# Tuning an antibody Fv against an Imm33 domain protein

The target is an Imm33 domain-containing immunity protein from Actinomycetes, or possibly one domain of it. Its binding site combines hydrophobic residues on strands with charged and polar residues in loops and helices.

Target sequence: MTQRPEYLEGAGGVIASRRILDGTARLAWAVRERSVNPQDNGWRFFSDADDDEYLNDASNLAVADFNTVARIEPAVIGIYSLPVGADLQLVRDGDRRRWVDNHTGAEVAL

Starting Fv: VH: QVQLVQSGAEVKKPGASVKVSCKASGYTFTRYAINWMRQAPGQGLEWMGWIKLNNGKTTYADKFQGRVTFTLDTSISTAYMELSRLRSDDTAVYYCARDLSFVIKMLFYWGQGTLVTVSS VL: DVVMTQSPLSLPVTLGQPASISCRSSQSHVSSDGLTWLHWYLQKPGQSPQLLIYLVSLRASGVPDRFSGSGSGTDFTLKISRVEAEDVGVYYCMQVLKGLYTFGQGTKLEIK

This is the structural model for those sequences.
């Protein structure tokens, strides 16, 4: 029996680009900021197609369960515990996914 | 904590320009915008536009397009608002403010305000 | 061009009595997933504005539970269940739509 990817029980809610949730673009960028309500864990997820105009329109964003995003892109599980201020780029190297800190350009050790 | 401190009051003649500074301190996430508002004596708040801290991209309210310019000096964490060809009805308190969330836009951190008086 | 219309513009209230302020937007900002960037600010005399209610109904840190917000679509309401002396000031609604920030005209609350 094949084990499914793990999910974080009680991980909370996030804000994500609809393009990620709709499957029309890939998750490429993750930011953790201060929560805006008790259900919000502070994670914000953006696709490789999102620009400032797209992100300035609330209809292009959605509140989602963290684990819904984790089902789409399991790499987010590894960054869950990173503190507020995280600003990370998801880089695909063949089959490997790695996170790069946007401030330093260095791969994040997880 | 994030704190926004503005430059002091200014007195200007019609036709001049004014440049107001807004210095940010504390941890500032680079993808935030600084918004500029003004409030004429006895009047309501009026949004003038914003500038993004990471790339200097700007949006100006239509009313101010062509007269206002926002700039940054990132080395000292300071945003500037310059308003040109001043008229007496530009007399107002000018505020800078930053959103709490860089995604959900809600002005949370406010500067103390800068009074600009335009009189002949 | 979004227009935010507040009513009333002047609100004299007896201490301990309820108060209600309405705000109407000329354009809806309702996402199907529930994000509505509609906020309320209080400007006390001689001070900068401060966030009071965000996302229609959520109280900012330190705001007493006698303040509540509600509404949807184009119509929003701020309520104060029991007005206190410290509540005097000018109340503004503000909507963000496609990167544009629009304030209502303000409602001056004062104790009569």
């Amino acid at each position: 029996m094949t084990q499914r990817p793990e999910y974080l029980e009680g991980a909370g809610g996030v804000i994500a680009s609809r393009r990620i949730l709709d499957g029309t673009a890939r998750l490429a960028w993750a930011v953790r900021e201060r929560s805006v309500n008790p259900q919000d864990n502070g994670w914000r997820f953006f696709s490789d197609a999102d620009d400032d105009e797209y992100l300035n329109d609330a209809s292009n964003l959605a509140v989602a369960d963290f684990n819904t995003v984790a089902r789409i892109e399991p790499a987010v599980i590894g960054i869950y515990s990173l503190p507020v201020g995280a600003d990370l780029q998801l880089v695909r190297d063949g089959d490997r996914r790695r996170w790069v800190d946007n401030h330093t350009g260095a791969e994040v050790a997880l | 904590q994030v704190q926004l401190v503005q430059s002091g009051a200014e007195v200007k003649k019609p036709g001049a320009s004014v440049k107001v500074s807004c210095k940010a301190s504390g941890y500032t996430f680079t993808r935030y915008a600084i918004n500029w508002m003004r409030q004429a004596p006895g009047q309501g708040l009026e949004w003038m536009g914003w500038i993004k801290l990471n790339n200097g991209k700007t949006t100006y309210a239509d009313k101010f397009q062509g007269r206002v310019t926002f700039t940054l000096d990132t080395s000292i964490s300071t945003a500037y608002m310059e308003l040109s060809r001043l008229r007496s009805d530009d007399t107002a308190v000018y505020y800078c403010a930053r959103d709490l969330s860089f995604v959900i836009k809600m002005l949370f951190y406010w500067g103390q305000g800068t009074l600009v008086t335009v009189s002949s | 061009d979004v227009v935010m219309t507040q009513s009333p513009l002047s609100l004299p209230v007896t201490l301990g009595q309820p108060a209600s302020i309405s705000c109407r937007s000329s354009q809806s900002h309702v996402s199907s997933d529930g994000l509505t960037w509609l906020h309320w600010y209080l400007q006390k005399p001689g001070q900068s504005p401060q966030l009071l209610i965000y996302l229609v109904s959520l109280r900012a840190s330190g705001v007493p539970d006698r303040f509540s917000g509600s509404g949807s679509g184009t119509d929003f309401t701020l309520k104060i269940s029991r007005v206190e002396a410290e509540d005097v000031g000018v109340y503004y609604c503000m909507q963000v739509l496609k990167g544009l920030y629009t304030f209502g005209q303000g409602t001056k609350l004062e104790i009569k």

Numbering is sequential along each chain. Binder residues are marked VH or VL, and unmarked residues belong to the target. At the start, the binder's CDR-H3 loop rests against Ile15, Trp29, Val36 and Phe46, while VL reaches Arg18 and the stretch from Asn56 to Leu61.

All structures and binding effects described here come from computational prediction, not laboratory measurement. Each mutant is built on and compared with the template, the best design so far.

## Mutant 1

What does VH p.Ser101Lys + VL p.Lys98Gln do?

It scores far below the template. Originally, VH Ser101 hydrogen-bonds to Glu33 and VL Lys98 forms a salt bridge with Asp57. The mutant cannot be placed reliably on the target, so its contacts are unknown.

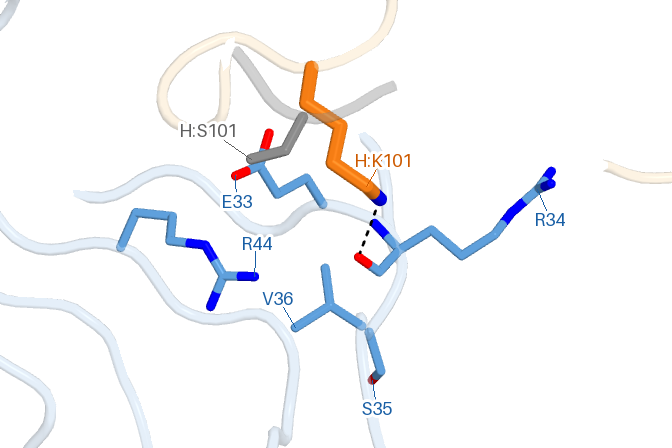
VH p.Ser101Lys near Glu33 and Arg44, with the old side chain gray, the new one orange and target residues blue. Only one of the repeated predictions is pictured each time, with dashes for its possible hydrogen bonds; the text goes by what most predictions agree on, which may be fewer bonds.

## Mutant 2

How does VH p.Arg31Lys + VL p.Ser31Asp fare?

It scores about level with the template. VH Arg31 lies against Trp29 and pairs with Asp87, whereas lysine only grazes Trp29. VL position 31 loses a faint contact with Arg18, and VL Asp33 loses its salt bridge there. New contacts, including a hydrogen bond from VH Tyr32 to Glu33, may compensate.

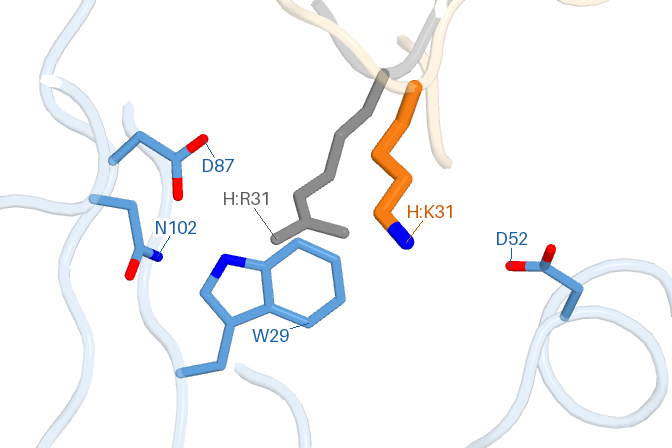
VH p.Arg31Lys beside Trp29 and Asp87.

## Mutant 3

What follows from VH p.Phe108Tyr?

It outperforms the template in silico and is carried forward. Phenylalanine at this CDR-H3 position has no lasting target contact, while tyrosine just reaches Arg34. The added hydroxyl plausibly suits that charged neighbor, though the contact is tenuous.

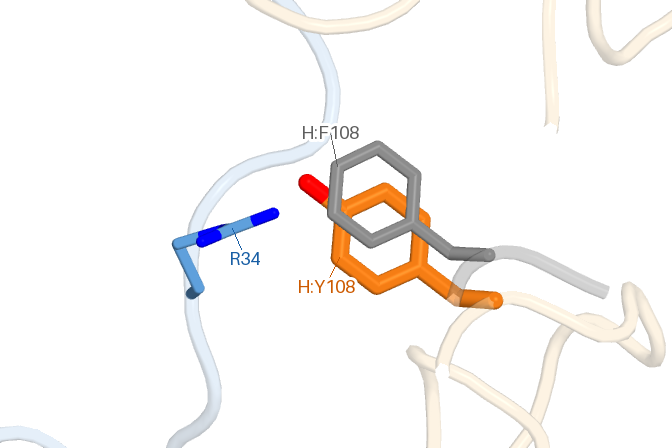
VH p.Phe108Tyr beside Arg34.

## Mutant 4

How does VH p.Phe29Ser + VL p.Lys98Leu compare?

The predicted effect is strongly negative. VL Leu98 touches Asp57 as lysine does, but cannot complement its charge. VH position 29 has no stable target contact in either template or mutant, so any effect there may involve loop support. Elsewhere, hydrogen bonds to Asp52 and Asn56 disappear.

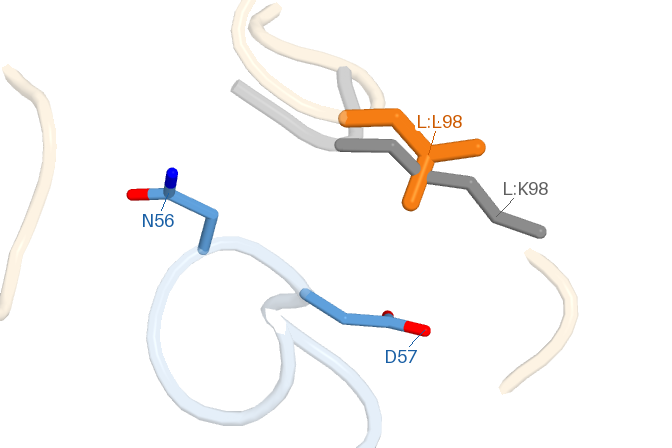
VL p.Lys98Leu with Asn56 and Asp57.

## Mutant 5

What happens with VH p.Asn54Asp + VL p.Val30Trp?

The predicted effect is neutral, and the template stays. Neither residue at VH position 54 engages the target, and VL Trp30 gives up only valine's glancing contact with Ser59.

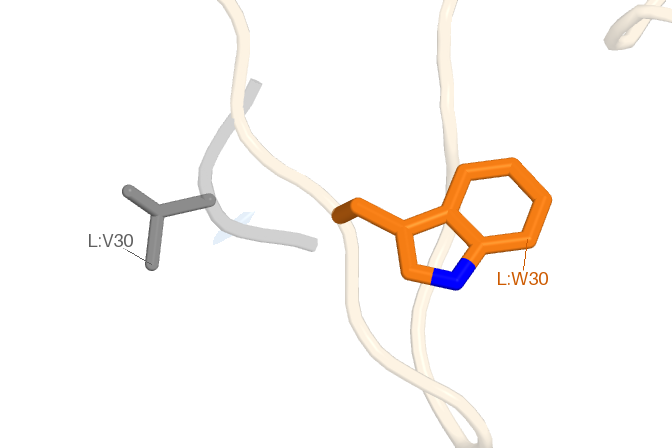
VL p.Val30Trp, with the old binder overlaid on the new pose and no target residue close enough to draw.

## Mutant 6

Where does VH p.Tyr32Gln + VH p.Leu100Phe land?

It scores above the template, and both substitutions are kept. VH Gln32 drops a marginal contact with Glu33. VH Phe100 settles against Arg34, which leucine only brushes, and VH Val103 gains a backbone hydrogen bond to Glu33. An aromatic face suits arginine's flat, charged end, a plausible explanation, although the two substitutions are not tested separately.

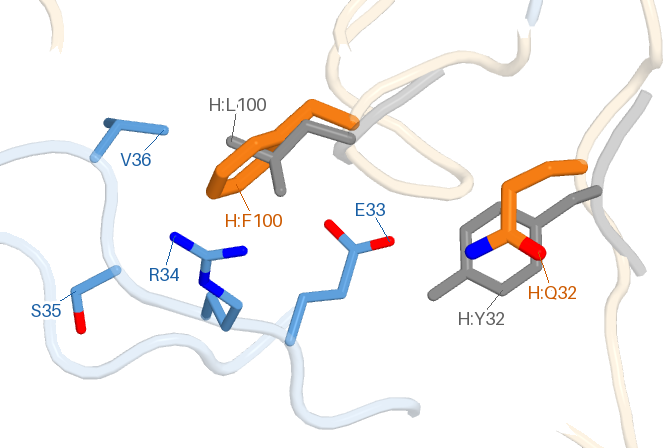
VH p.Tyr32Gln + VH p.Leu100Phe along Glu33 to Val36.

## Mutant 7

What is the effect of VH p.Phe102Leu + VH p.Val103Ile?

The pair is expected to reduce affinity. VH Leu102 keeps Trp29 but trades Phe46 and Leu55 for Val31. VH Ile103 loses valine's contacts with Ile15 and Glu33, including the backbone hydrogen bond. Both replacements are hydrophobic, so shape probably matters in this patch.

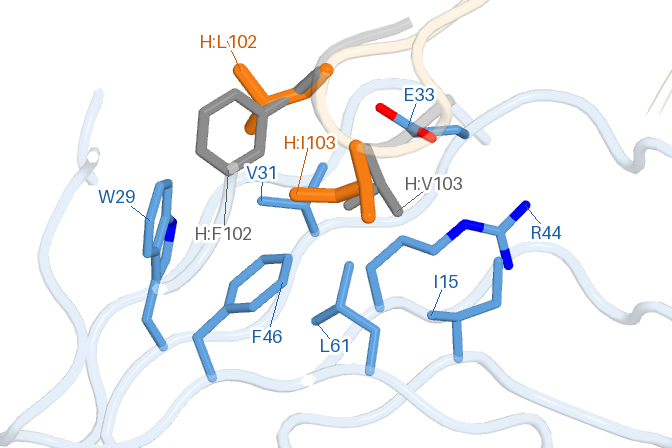
VH p.Phe102Leu + VH p.Val103Ile among Ile15, Trp29, Glu33 and Phe46.

## Mutant 8

How does VH p.Phe102Trp + VL p.Gly99Gln perform?

It is far inferior by the score. VH Trp102 retains phenylalanine's partners. VL Gln99 still hydrogen-bonds to Asn56, but glycine's backbone-to-backbone bond is gone, as is the one between VL Asp33 and Val63. This suggests a disturbed fit on the VL side.

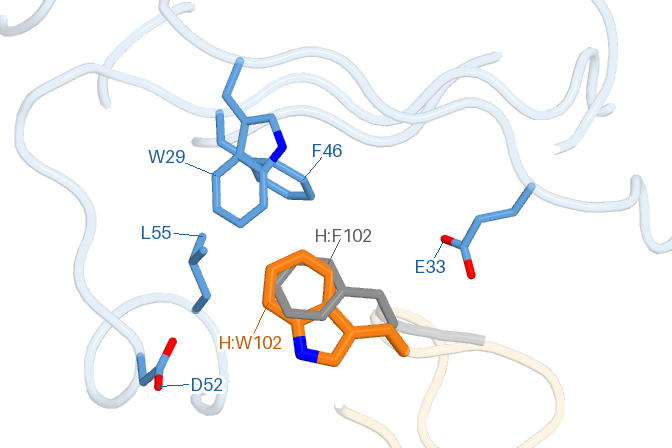
VH p.Phe102Trp with Trp29, Phe46 and Leu55.

## Mutant 9

What does VL p.Gly99Leu do alone?

It underperforms in silico by a wide margin. Leucine leans on Asn56 in place of glycine's backbone hydrogen bond, and the bond to Val63 is again lost. Having no side chain probably lets glycine bring the CDR-L3 backbone close to the target's.

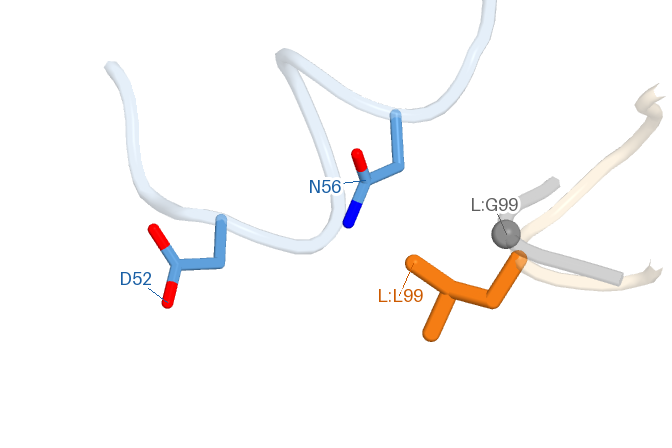
VL p.Gly99Leu near Asp52 and Asn56.

## Mutant 10

What comes of VL p.Trp37Asp + VL p.Gly99Ser?

The mutant scores far below the template. VL Trp37 spans Asn56, Asp57, Ala58 and Leu61, while aspartate keeps only Ala58 and may be repelled by Asp57. Even the small VL Ser99 lacks the backbone bond to Asn56. Either substitution could be responsible.

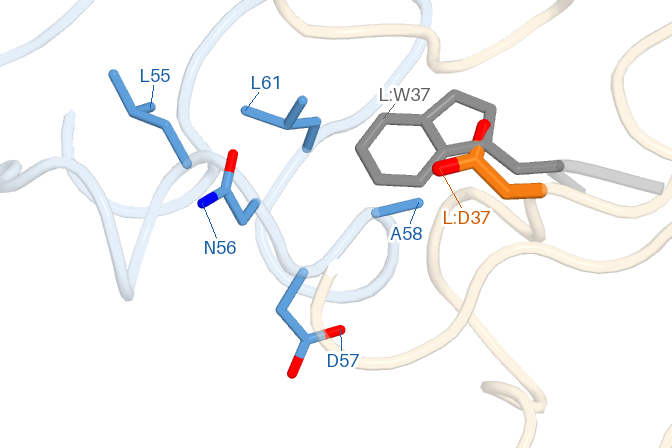
VL p.Trp37Asp facing Asn56, Asp57, Ala58 and Leu61.

## Mutant 11

How does VH p.Phe100Trp + VH p.Phe102Trp turn out?

Its predicted effect is negative. VH Trp100 touches Val36 as well as Arg34, and VH Trp102 keeps the same hydrophobic partners. However, VH positions 102 and 103 both lose their backbone hydrogen bonds to Glu33, suggesting that the extra bulk displaces the loop.

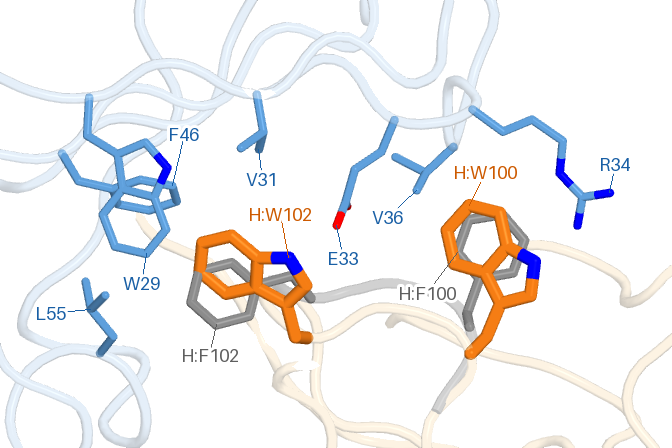
VH p.Phe100Trp + VH p.Phe102Trp with Trp29, Arg34, Val36 and Phe46.

## Mutant 12

What about VH p.Phe102Trp + VL p.Gly99Phe?

This combination is expected to reduce affinity sharply. VH Trp102 preserves the existing contacts. VL Phe99 lies against Glu53 and Asn56 but forfeits the backbone hydrogen bond, so added surface apparently cannot replace glycine's fit.

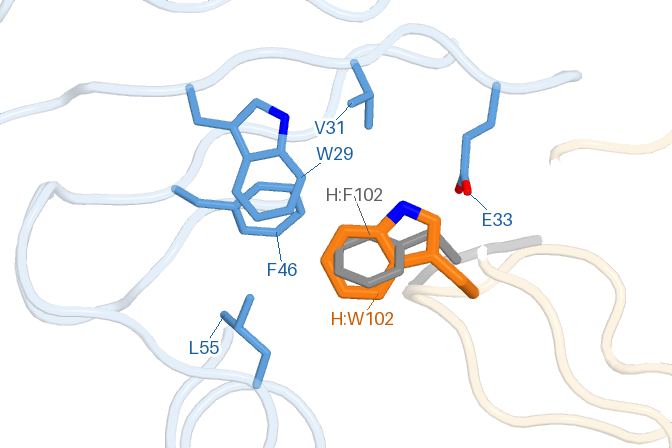
VH p.Phe102Trp amid Trp29, Glu33, Phe46 and Leu55.

## Mutant 13

How does VH p.Arg31Asn + VL p.Leu35Ile score?

It falls below the template. VH Asn31 exchanges the Asp87 salt bridge for a hydrogen bond and leaves Trp29. VL Ile35 meets Ile15 and Leu61 just as leucine does, making the loss of arginine the likelier cause.

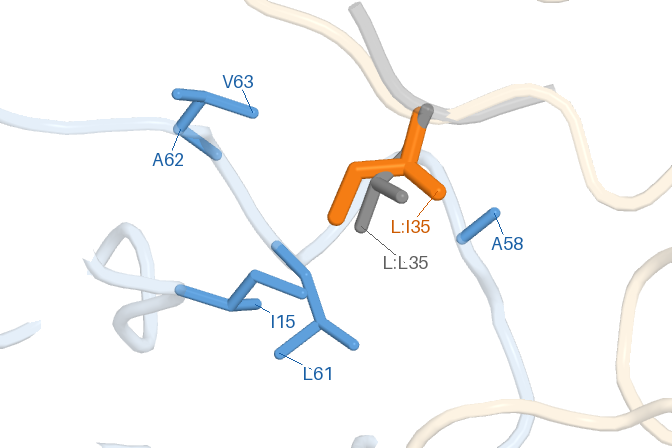
VL p.Leu35Ile near Ile15 and Leu61.

## Mutant 14

What results from VH p.Phe100Asn + VH p.Ser101Val?

The mutant underperforms in silico. VH Asn100 loses the ring's contact with Arg34. VH Val101 still touches Glu33 but has no hydroxyl to bond with it. Polar links to Asn56 and Asp57 also vanish, so the disturbance may spread beyond these positions.

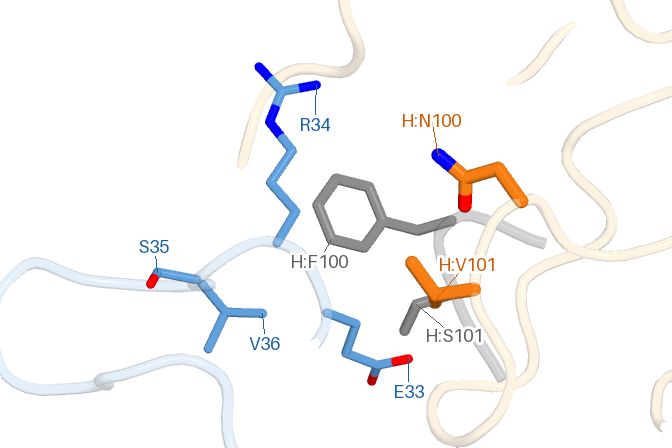
VH p.Phe100Asn + VH p.Ser101Val beside Glu33 and Arg34.

## Mutant 15

Where does VL p.Val30Trp + VL p.Trp37Phe stand?

It is superior by the score and becomes the template. VL position 30 makes no persistent target contact before or after. In the framework, VL Phe37 retains only Ala58 among tryptophan's partners. Elsewhere, VH Tyr108 now rests against Arg34, while VH Lys105 loses its hydrogen bond to Asn56. These contacts do not readily explain the gain.

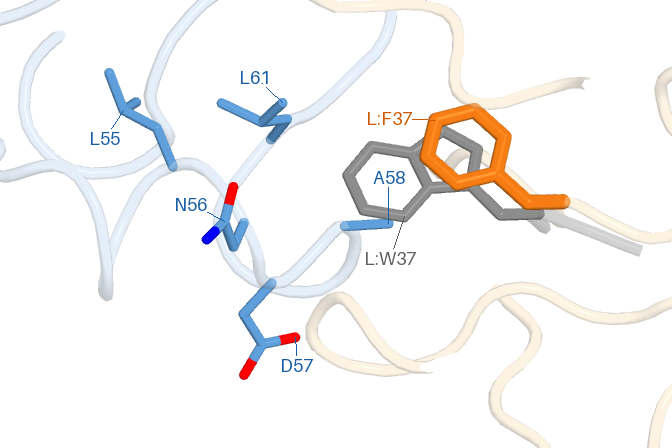
VL p.Trp37Phe with Asn56, Asp57, Ala58 and Leu61.

## Mutant 16

What does VH p.Arg31Lys + VL p.Ser31Asp do on this template?

Here it is inferior by the score. VL Asp31 turns a hydrogen bond with Arg18 into a salt bridge. VH Lys31 keeps Trp29 but loses Asp87, and VH Tyr108 parts from Arg34. The same pair is neutral in mutant 2, so its effect seems to depend on the surrounding design.

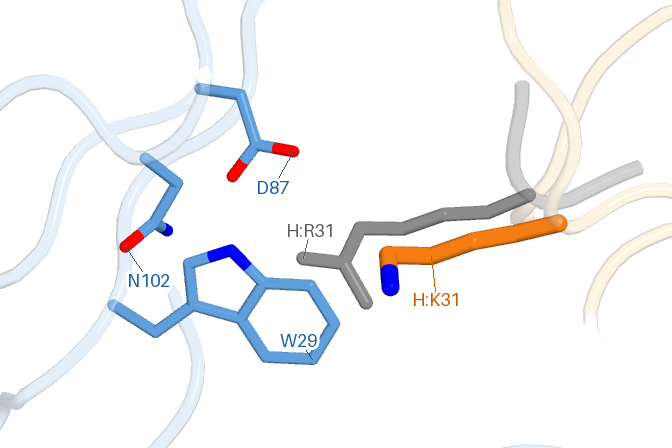
VH p.Arg31Lys near Trp29, Asp87 and Asn102.

## Mutant 17

How does VH p.Arg31Asn + VH p.Phe100Leu fare?

The predicted effect is large and negative. VH Asn31 touches Trp29 without bridging to Asp87, and VH Leu100 releases Arg34 and Val36. VH Val103 also loses its backbone bond to Glu33, consistent with VH Phe100 helping to seat the loop.

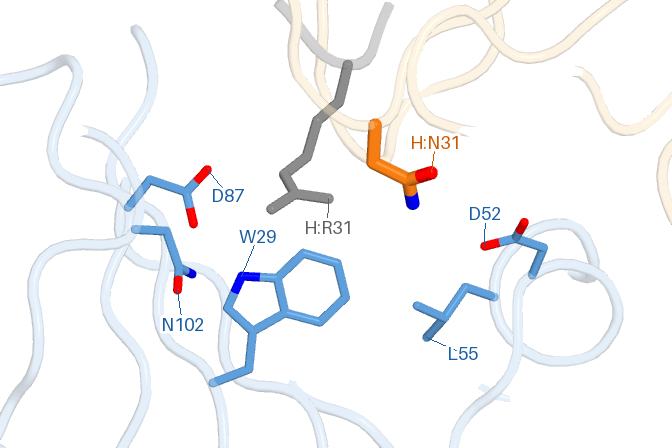
VH p.Arg31Asn with Trp29 and Asp87.

## What does this target want from a binder?

The best design is mutant 15, which scores far above the start and has a confidently predicted interface. It carries VH p.Tyr32Gln + VH p.Leu100Phe + VH p.Phe108Tyr + VL p.Val30Trp + VL p.Trp37Phe.

Final Fv: VH: QVQLVQSGAEVKKPGASVKVSCKASGYTFTRQAINWMRQAPGQGLEWMGWIKLNNGKTTYADKFQGRVTFTLDTSISTAYMELSRLRSDDTAVYYCARDFSFVIKMLYYWGQGTLVTVSS VL: DVVMTQSPLSLPVTLGQPASISCRSSQSHWSSDGLTFLHWYLQKPGQSPQLLIYLVSLRASGVPDRFSGSGSGTDFTLKISRVEAEDVGVYYCMQVLKGLYTFGQGTKLEIK

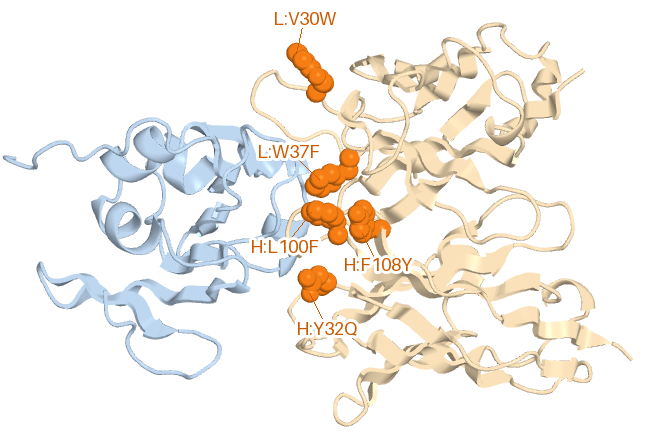
The final complex, with the target pale blue, the binder pale orange and side chains that differ from the start as orange spheres.

The predictions favor a closely fitted CDR-H3. VH Phe100 covers Arg34 and Val36, VH Phe102 meets Trp29, Phe46 and Leu55, and the compact VH Val103 fits against Ile15, Arg44 and Phe46. Glu33 takes hydrogen bonds from the small, polar VH Ser101 and the loop backbone. Tyrosine at VH position 108, which bonds to Arg34 in the final model, is the only improvement shown by a lone substitution.

Around this core, the predictions favor complementary charges: VH Arg31 with Asp87, VH Lys52 with Asp52, VL Asp33 with Arg18 and VL Lys98 with Asp57, though none is tested alone. They also favor glycine at VL position 99 for its backbone bond to Asn56, and they accept phenylalanine at VL position 37.

The clearest thing to avoid is a side chain at VL position 99, since every mutant with one scores far lower. Paired substitutions also argue against resizing VH Phe100 or VH Phe102 and against replacing VH Ser101, VH Arg31 or VL Lys98.